Researcher: The target is a DUF3572 domain-containing protein from Hyphomicrobiales.

Target sequence: MIRQTQEQADPEMVAITALAFIAADPERLERFLLLTGTQPETIRLGARQPGFLSGVMQQVVGWEPWLLEFAAYAEMAPADVVRAADRLAAET

Starting nanobody, numbered sequentially: QVQLVESGGGSVQAGGSLRLSCAASGYTYSVAVMGWFRQAPGKEREGVAALLILFDLTYYADSVKGRFTVSLDNAKNTVYLQMNSLKPEDTALYYCAAAERFTVYRLDEKQFQYWGQGTQVTVSA

Folding the sequences together gives this model.
């Protein structure tokens, strides 16, 4: 695991990683599509859109089971995931 | 479980072009990210480019942006690095790398699990 002191994780990369985490599991993907109204065919384009990516992070940080599972998937502390979400929201 | 073999290195004059290839074999379906790294003599290895396969997203170091292009041929399990407008400072040993999960620390070599042996690129003034 890379230490926080080397560099901060790029919030956009964290969000893209979170989208991959959701897309890899049919139940997570179905929940995401339902809750956000996102059409499946637009997900790849969404990975290039900071506003969409901020929405992805909102879904992850807004539900503790996803936050903890994603933090483990990404090898990040949950607090660092939340900070990345906050930064991405501020930059969008 | 994933083996990577680079090819396509060589010598070229400044302003020239080269295309590097990285052939992947083994459990390639587990690979989420392909990356290119380089190490010049006396310097630390640095990230050059990455391809996030699922979303077909590419990332480049600022020093190569606009000059280098990464692409994937799924039928051949081969990633390419097209290097145009080469400069003497691009001279380095170029490595292909692969990661099984998306890297949250863009172009950080510690996030990559599989590495090739490297191919030398030399750019003459």
């Amino acid at each position: 695991m890379i230490r926080q002191t080397q560099e901060q994780a790029d919030p956009e990369m964290v969000a893209i990683t979170a989208l991959a985490f959701i897309a890899a599991d049919p139940e997570r993907l179905e929940r995401f599509l339902l809750l956000t109204g996102t059409q499946p065919e637009t997900i790849r384009l969404g990975a290039r859109q900071p506003g969409f990516l901020s929405g992805v992070m909102q879904q992850v940080v807004g539900w503790e089971p996803w936050l903890l599972e994603f933090a483990a998937y990404a090898e990040m502390a949950p607090a660092d995931v939340v900070r990345a979400a906050d930064r991405l929201a501020a930059e969008t | 479980q994933v083996q990577l073999v680079e090819s396509g290195g060589g010598s070229v004059q400044a302003g020239g072009s080269l295309r590097l290839s990285c052939a992947a074999s083994g459990y390639t379906y587990s690979v989420a990210v392909m990356g290119w790294f380089r190490q010049a003599p006396g310097k630390e290895r640095e990230g050059v480019a990455a391809l996030l396969i699922l979303f077909d997203l590419t990332y480049y170091a600022d020093s190569v942006k606009g000059r280098f292009t990464v692409s994937l041929d799924n039928a051949k399990n081969t990633v390419y690095l097209q290097m145009n407008s080469l400069k003497p400072e691009d001279t380095a040993l170029y490595y292909c790398a692969a990661a099984e999960r998306f890297t949250v620390y863009r172009l950080d070599e510690k996030q990559f699990q599989y590495w090739g042996q490297g191919t030398q690129v030399t750019v003459s003034a």

Modeller: All structures and binding effects here come from prediction rather than measurement.

Researcher: The first trial is L54F/F102V. The binder's Leu54, in CDR2, has no steady contact, while Phe102, in CDR3, packs on the target's Ile16, Thr17 and Ala20. What happens?

Modeller: This is expected to be a much stronger binder, and it becomes the parent sequence. Phe54 lies against the target's Arg44 and makes a backbone hydrogen bond to it. Val102 keeps Thr17 and Ala20, and the binder's Val104 gains a backbone hydrogen bond to Thr17. The new ring may add buried surface while the smaller valine lets CDR3 settle, but their effects cannot be separated.

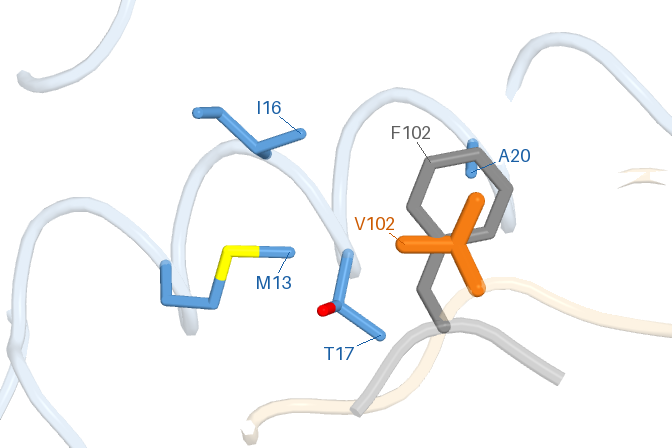
F102V beside the target's Ile16, Thr17 and Ala20, with the old side chain gray, the new one orange and target residues blue. Throughout, dashed lines are the polar contacts of just the one model drawn; some don't hold up in repeat predictions, and the text doesn't count them.

Researcher: What about F54L/R101S/T103Y? Phe54 holds the target's Arg44. In CDR3, Arg101 packs on the target's Tyr73 and hydrogen-bonds to its backbone, and Thr103 has a backbone hydrogen bond to Thr17.

Modeller: By the model, it is far less likely to bind, and no reliable pose emerges. Serine is probably too short to reach Tyr73, and losing the ring or adding a bulky tyrosine could also contribute.

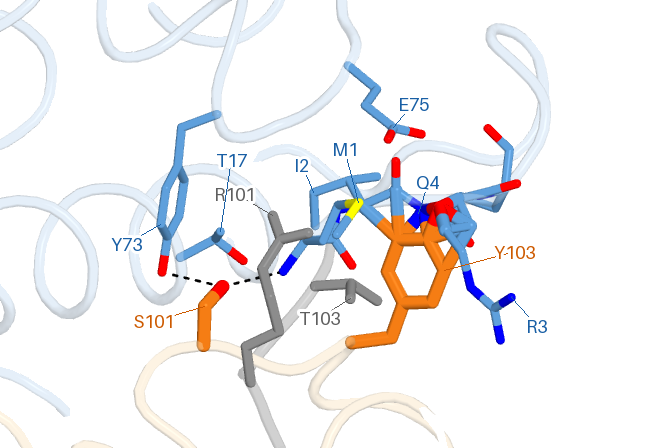
T103Y and R101S, with the target's Thr17, Tyr73 and Glu75.

Researcher: And F54L/Y59F/Y105F? Phe54 again leaves the target's Arg44, while Tyr59 in CDR2 rests on Met13 and Tyr105 in CDR3 on Ala9.

Modeller: A much weaker binder is expected. The pose shifts, putting Leu54 on the target's Leu29 and Ile43, Phe59 on Met13 and Ile16, and Phe105 on Thr17. Despite other new contacts, the binder's Phe55 loses Ile16, Ala20 and its hydrogen bond to Arg48. Fresh hydrophobic contacts apparently do not repay unseating that ring.

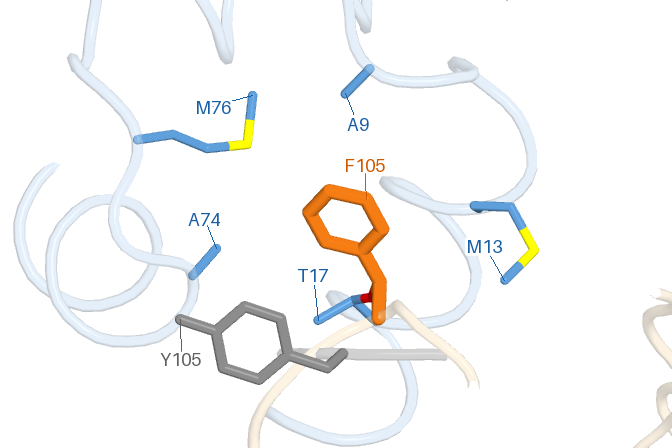
Y105F, with the old binder laid onto the new pose, near the target's Ala9, Met13 and Thr17.

Researcher: How does L57F/V102L/Y105F fare? Leu57 in CDR2 packs on the target's Ile16 and Arg48, Val102 on Thr17 and Ala20, and Tyr105 on Ala9.

Modeller: It is much less likely to bind, by the model, which finds no convincing placement. Enlarging two packed side chains together may crowd the target's helix, though there are no contacts to confirm that.

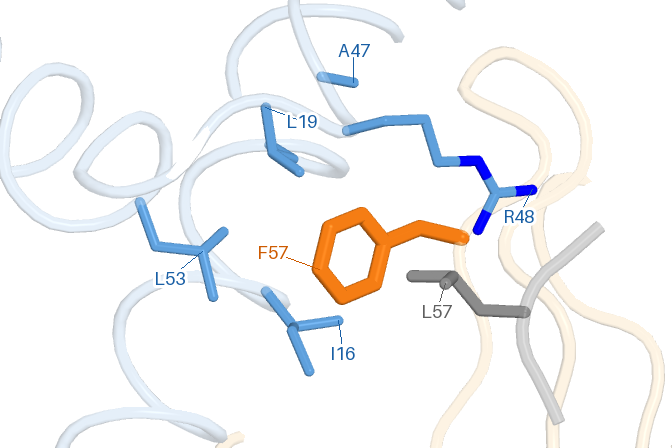
L57F among the target's Ile16, Leu19, Ala47 and Arg48.

Researcher: Consider D56G/R101K. Asp56 in CDR2 has a salt bridge and a backbone hydrogen bond to the target's Arg48, and Arg101 engages Tyr73.

Modeller: Predicted binding is about the same, so the parent sequence stays. Gly56 gives up the salt bridge but keeps the backbone bond, and Lys101 reproduces arginine's contacts with Tyr73. The bridge seems dispensable, and lysine also offers a long chain ending in a hydrogen-bond donor.

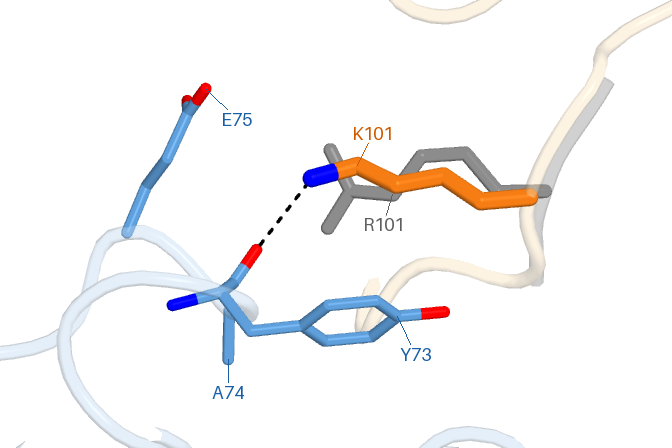
R101K near the target's Tyr73, Ala74 and Glu75.

Researcher: What does R101K/Y105E/R106P do? Arg101 meets the target's Tyr73 and Tyr105 touches Ala9. Arg106, also in CDR3, packs on Met13 and forms salt bridges with Asp10 and Glu12.

Modeller: The result is expected to be a stronger binder, and all three mutations enter the parent sequence. Lys101 keeps the Tyr73 contacts, Glu105 has no steady partner, and Pro106 retains only Met13. The contacts do not explain the gain. Proline may stiffen the loop, and exposed salt bridges often contribute little because water competes for the charges.

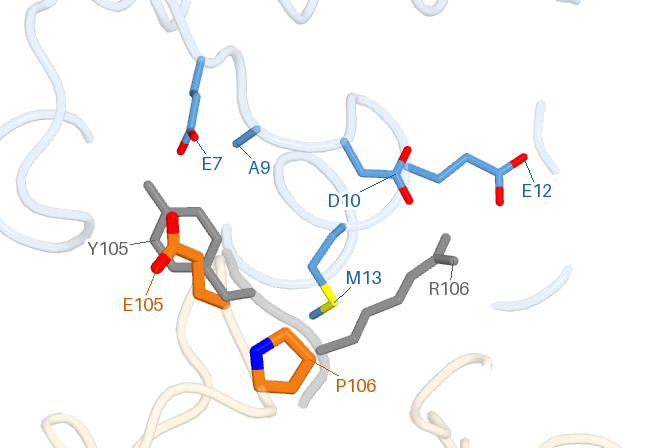
R106P and Y105E, with the target's Ala9, Asp10, Glu12 and Met13.

Researcher: Next comes F55Y/K101R/V102K. Phe55 in CDR2 nestles among the target's Ile16, Leu19, Ala20 and Ala47, with a backbone hydrogen bond to Arg48. Lys101 holds Tyr73, and Val102 covers Thr17 and Ala20.

Modeller: The model makes this one far less likely to bind and cannot place it with confidence. Arginine has already been tolerated at 101, so suspicion falls on putting a hydroxyl at 55 or a charge at 102 against largely nonpolar surface.

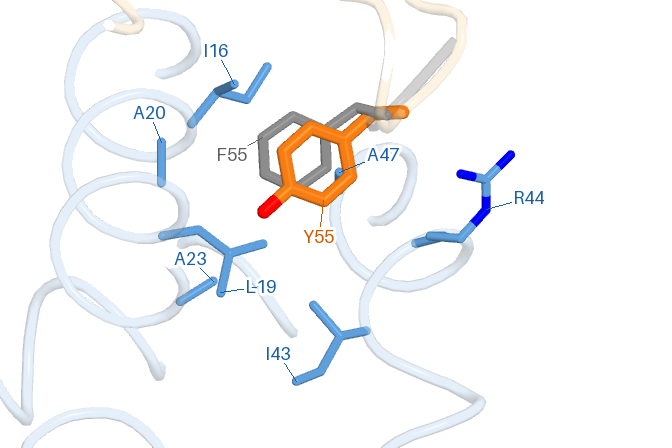
F55Y, laid onto the earlier design's pose, among the target's Ile16, Leu19, Ala20 and Ala47.

Researcher: And I53W/K101M? Ile53 in CDR2 makes no steady contact, and Lys101 packs on the target's Tyr73 and bonds to its backbone.

Modeller: This variant is expected to be a much weaker binder. Trp53 only grazes the target's Arg44. Met101 still packs on Tyr73 but cannot donate the hydrogen bond. That loss is a plausible cause, although the large tryptophan could also disturb CDR2.

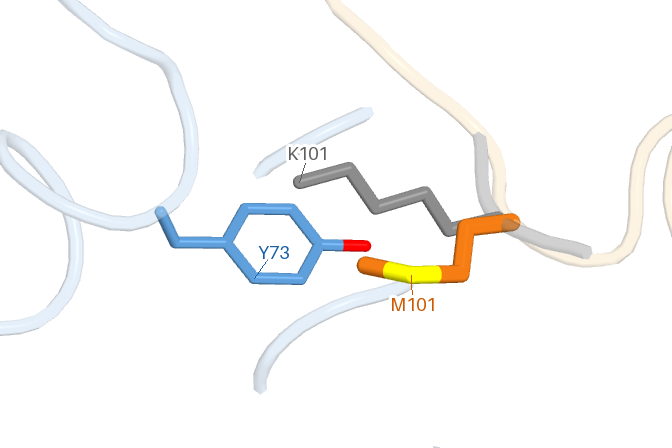
K101M beside the target's Tyr73.

Researcher: What about D56T/Y59G? Asp56 has its backbone bond to the target's Arg48, and Tyr59 lies on Met13.

Modeller: The expectation is a weaker binder. Thr56 keeps the backbone bond and adds another hydrogen bond to Arg48, but Gly59 leaves Met13 behind. Losing the ring's packing, and perhaps its support for the loop, probably outweighs the added bond.

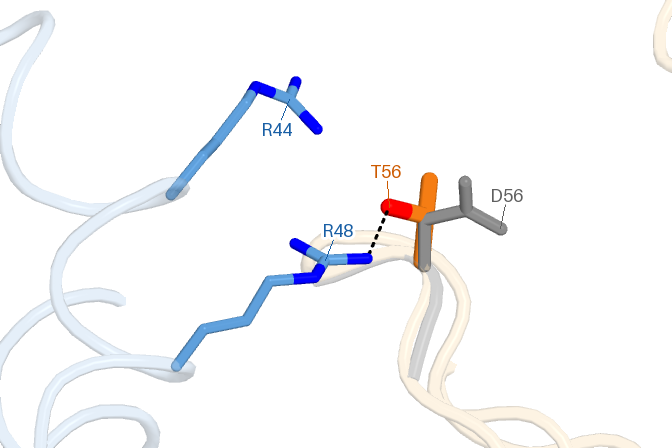
D56T with the target's Arg44 and Arg48.

Researcher: Take L57Y/T103P. Leu57 sits against the target's Ile16 and Arg48, and Thr103 bonds through its backbone to Thr17.

Modeller: By the model, it is about as likely to bind as the parent sequence, which is retained. Tyr57 packs on the target's Ile16 and Ala47 and hydrogen-bonds to Glu12. Pro103 preserves the Thr17 bond, while the binder's Val102 loses its Thr17 packing. The gains and losses may cancel.

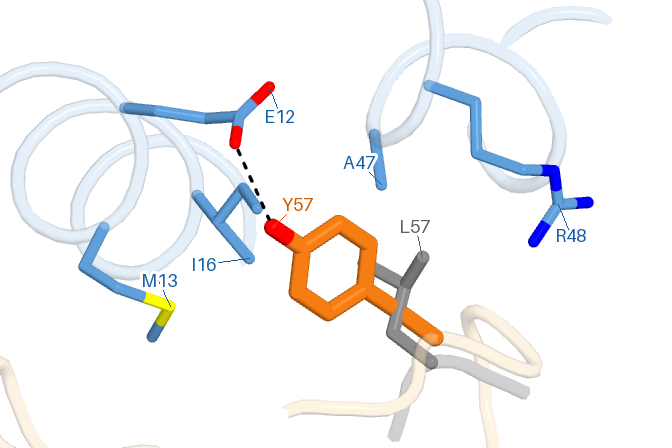
L57Y near the target's Glu12, Ile16, Ala47 and Arg48.

Researcher: How about F55M/K101Y/T103S? Phe55 fills the patch formed by the target's Ile16, Leu19, Ala20 and Ala47, Lys101 binds Tyr73, and Thr103 bonds to Thr17.

Modeller: It is less likely to bind, by the model. Met55 and Ser103 keep their predecessors' contacts, but Tyr101 only brushes Tyr73 and lacks the hydrogen bond. That again points to position 101, though flexible methionine may also fill the patch less well than a ring.

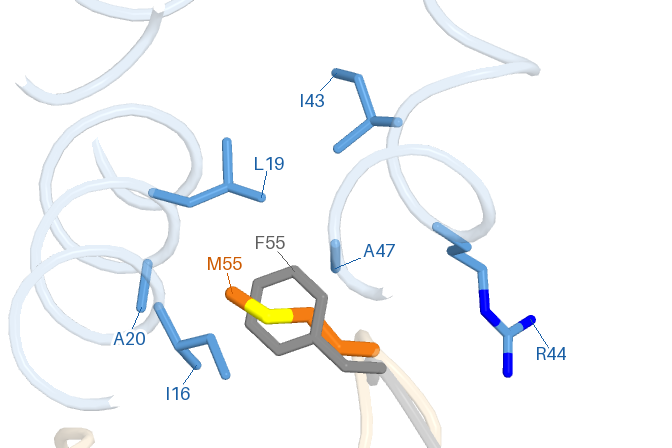
F55M among the target's Ile16, Leu19, Ala20 and Ala47.

Researcher: What happens with F54L/V102T/P106D? Phe54 is on the target's Arg44, Val102 on Thr17 and Ala20, and Pro106 on Met13.

Modeller: A far weaker binder is expected, with no dependable pose. Every return to Leu54 has fared badly, always alongside other mutations. Here threonine also makes a packing position more polar, and Asp106 could be repelled by the target's Asp10 and Glu12.

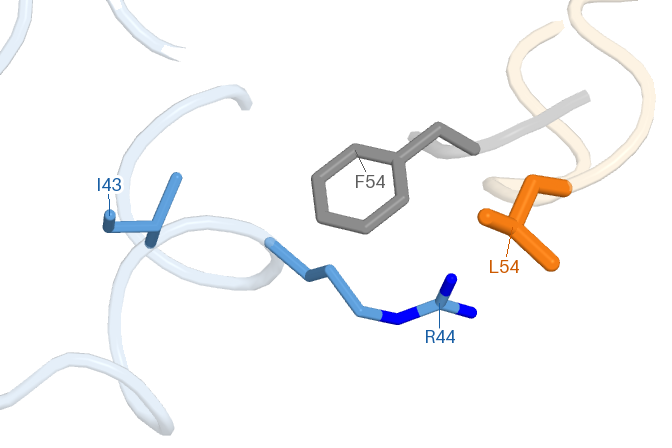
F54L, laid onto the earlier design's pose, with the target's Ile43 and Arg44.

Researcher: And L57Y/V104L? Leu57 touches the target's Ile16 and Arg48, and Val104 in CDR3 packs on Val14 and Thr17.

Modeller: This pair is much less likely to bind, by the model. Tyr57 again meets the target's Glu12, Ile16 and Ala47, and Leu104 extends to Ala74 and Met76. CDR2 gains some contacts, but Phe54 loses its Arg44 packing, and Phe55 loses Ile16 and the Arg48 bond. Since Tyr57 was tolerated earlier, the longer leucine is the likelier cause, perhaps by levering CDR2 out of position.

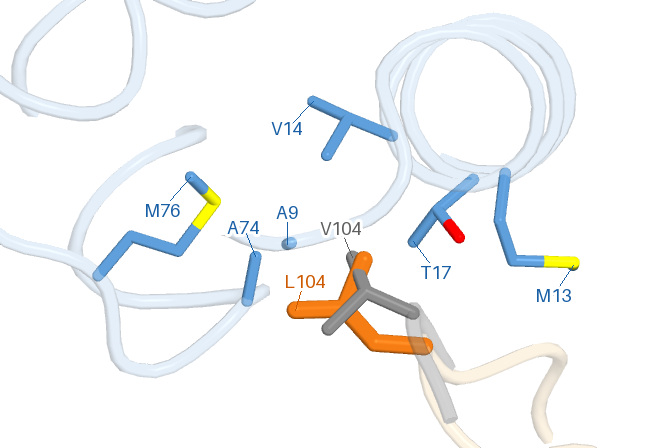
V104L with the target's Val14, Thr17, Ala74 and Met76.

Researcher: Now L52V/L57Q/V102N. Leu52 in CDR2 lightly touches the target's Met13 and Ile16, Leu57 packs on Ile16 and Arg48, and Val102 on Thr17 and Ala20.

Modeller: It is expected to be a much weaker binder, and its placement is uncertain. Glutamine and asparagine bring polar amides to hydrophobic packing sites, where they would probably shed water without finding good partners.

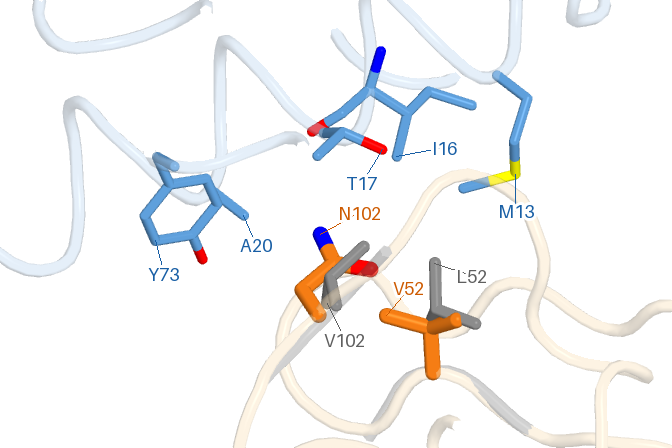
V102N and L52V, laid onto the earlier design's pose, near the target's Met13, Ile16, Thr17 and Ala20.

Researcher: What of Y29S/E100L/T103P? Neither Tyr29 in CDR1 nor Glu100 in CDR3 has a steady contact, and Thr103 has the backbone bond to the target's Thr17.

Modeller: By the model, this design is more likely to bind, and it becomes the parent sequence. Ser29 and Leu100 also lack steady contacts. Pro103 keeps the bond, and Val102 loses its packing on Thr17. Nothing in these contacts accounts for the improvement. Loop shape may matter, but Pro103 brought no net gain alongside Tyr57, so it cannot take the credit alone.

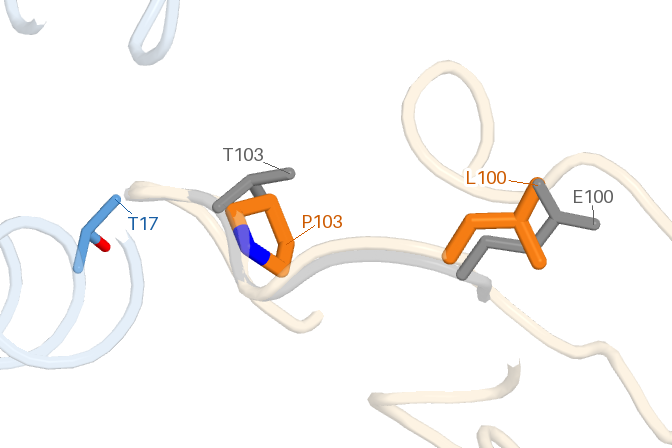
T103P and E100L, with the target's Thr17.

Researcher: How does F54E/F55W/V102I compare? Phe54 now packs on the target's Ile43 and Arg44, Phe55 occupies the patch around Ile16 and Leu19, and Val102 touches Ala20.

Modeller: It is expected to be a weaker binder. Glu54 keeps the backbone bond to Arg44 but loses the packing and forms no salt bridge. Trp55 spreads to the target's Ala23, Ile43 and Arg44 while leaving Ile16, and Ile102 stays on Ala20. The larger ring apparently does not make up for the lost packing.

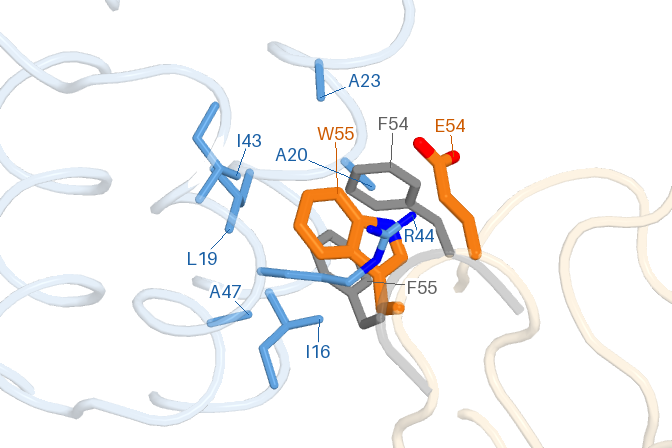
F55W and F54E, with the target's Ile16, Ala23, Ile43 and Arg44.

Researcher: And L57D/Y59T/V104I? Leu57 packs on the target's Ile16 and Arg48, Tyr59 on Met13, and Val104 on Val14 and Thr17.

Modeller: The model finds it far less likely to bind, with no credible pose. A charge against Ile16, less cover for Met13 and extra bulk at 104 could each contribute.

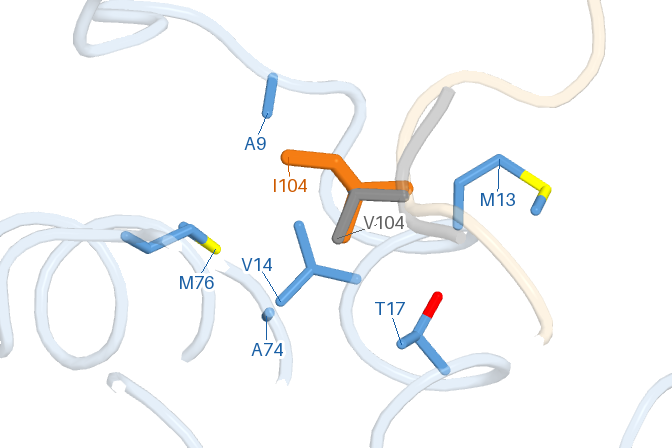
V104I near the target's Val14, Thr17, Ala74 and Met76.

Researcher: Which design is best overall, and what does this target want?

Modeller: The best carries Y29S/L54F/E100L/R101K/F102V/T103P/Y105E/R106P. It has a confidently modelled interface and is expected to be a much stronger binder than the starting nanobody.

Final sequence: QVQLVESGGGSVQAGGSLRLSCAASGYTSSVAVMGWFRQAPGKEREGVAALLIFFDLTYYADSVKGRFTVSLDNAKNTVYLQMNSLKPEDTALYYCAAALKVPVEPLDEKQFQYWGQGTQVTVSA

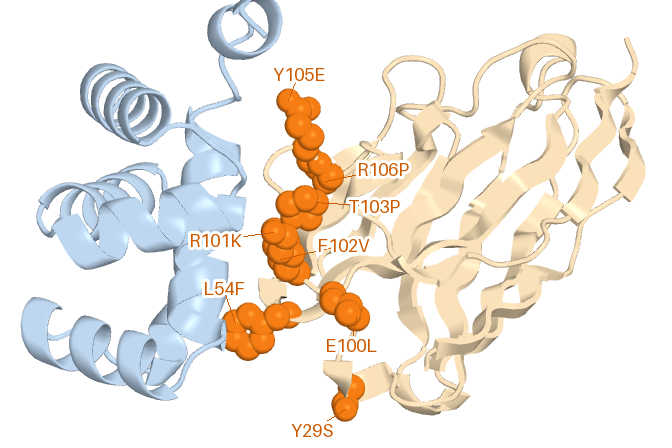
The whole final complex, with the target pale blue, the binder pale orange and side chains that differ from the start as orange spheres.

Modeller: The predictions favor closely fitted hydrophobic packing on the target's helices. In CDR2, that means Phe54 on the target's Ile43 and Arg44, Phe55 among Ile16, Leu19, Ala20 and Ala47, Leu57 or possibly tyrosine on Ile16, and Tyr59 on Met13. Backbone hydrogen bonds from binder positions 54 to 56 secure the target's Arg44 and Arg48.

In CDR3, they favor lysine or arginine at 101 to reach the backbone of the target's Tyr73, and compact valines at 102 and 104 against Ala20, Val14 and Thr17. Proline suits 103, keeping the Thr17 bond, and 106, resting on Met13. Salt bridges appear optional.

The predictions disfavor polar replacements at 102, an amide or acid at 57, extra bulk at 104, losing the hydrogen-bond donor at 101, and removing the rings at 54, 55 or 59. Because mutations always came in groups, these preferences are inferences from recurring patterns.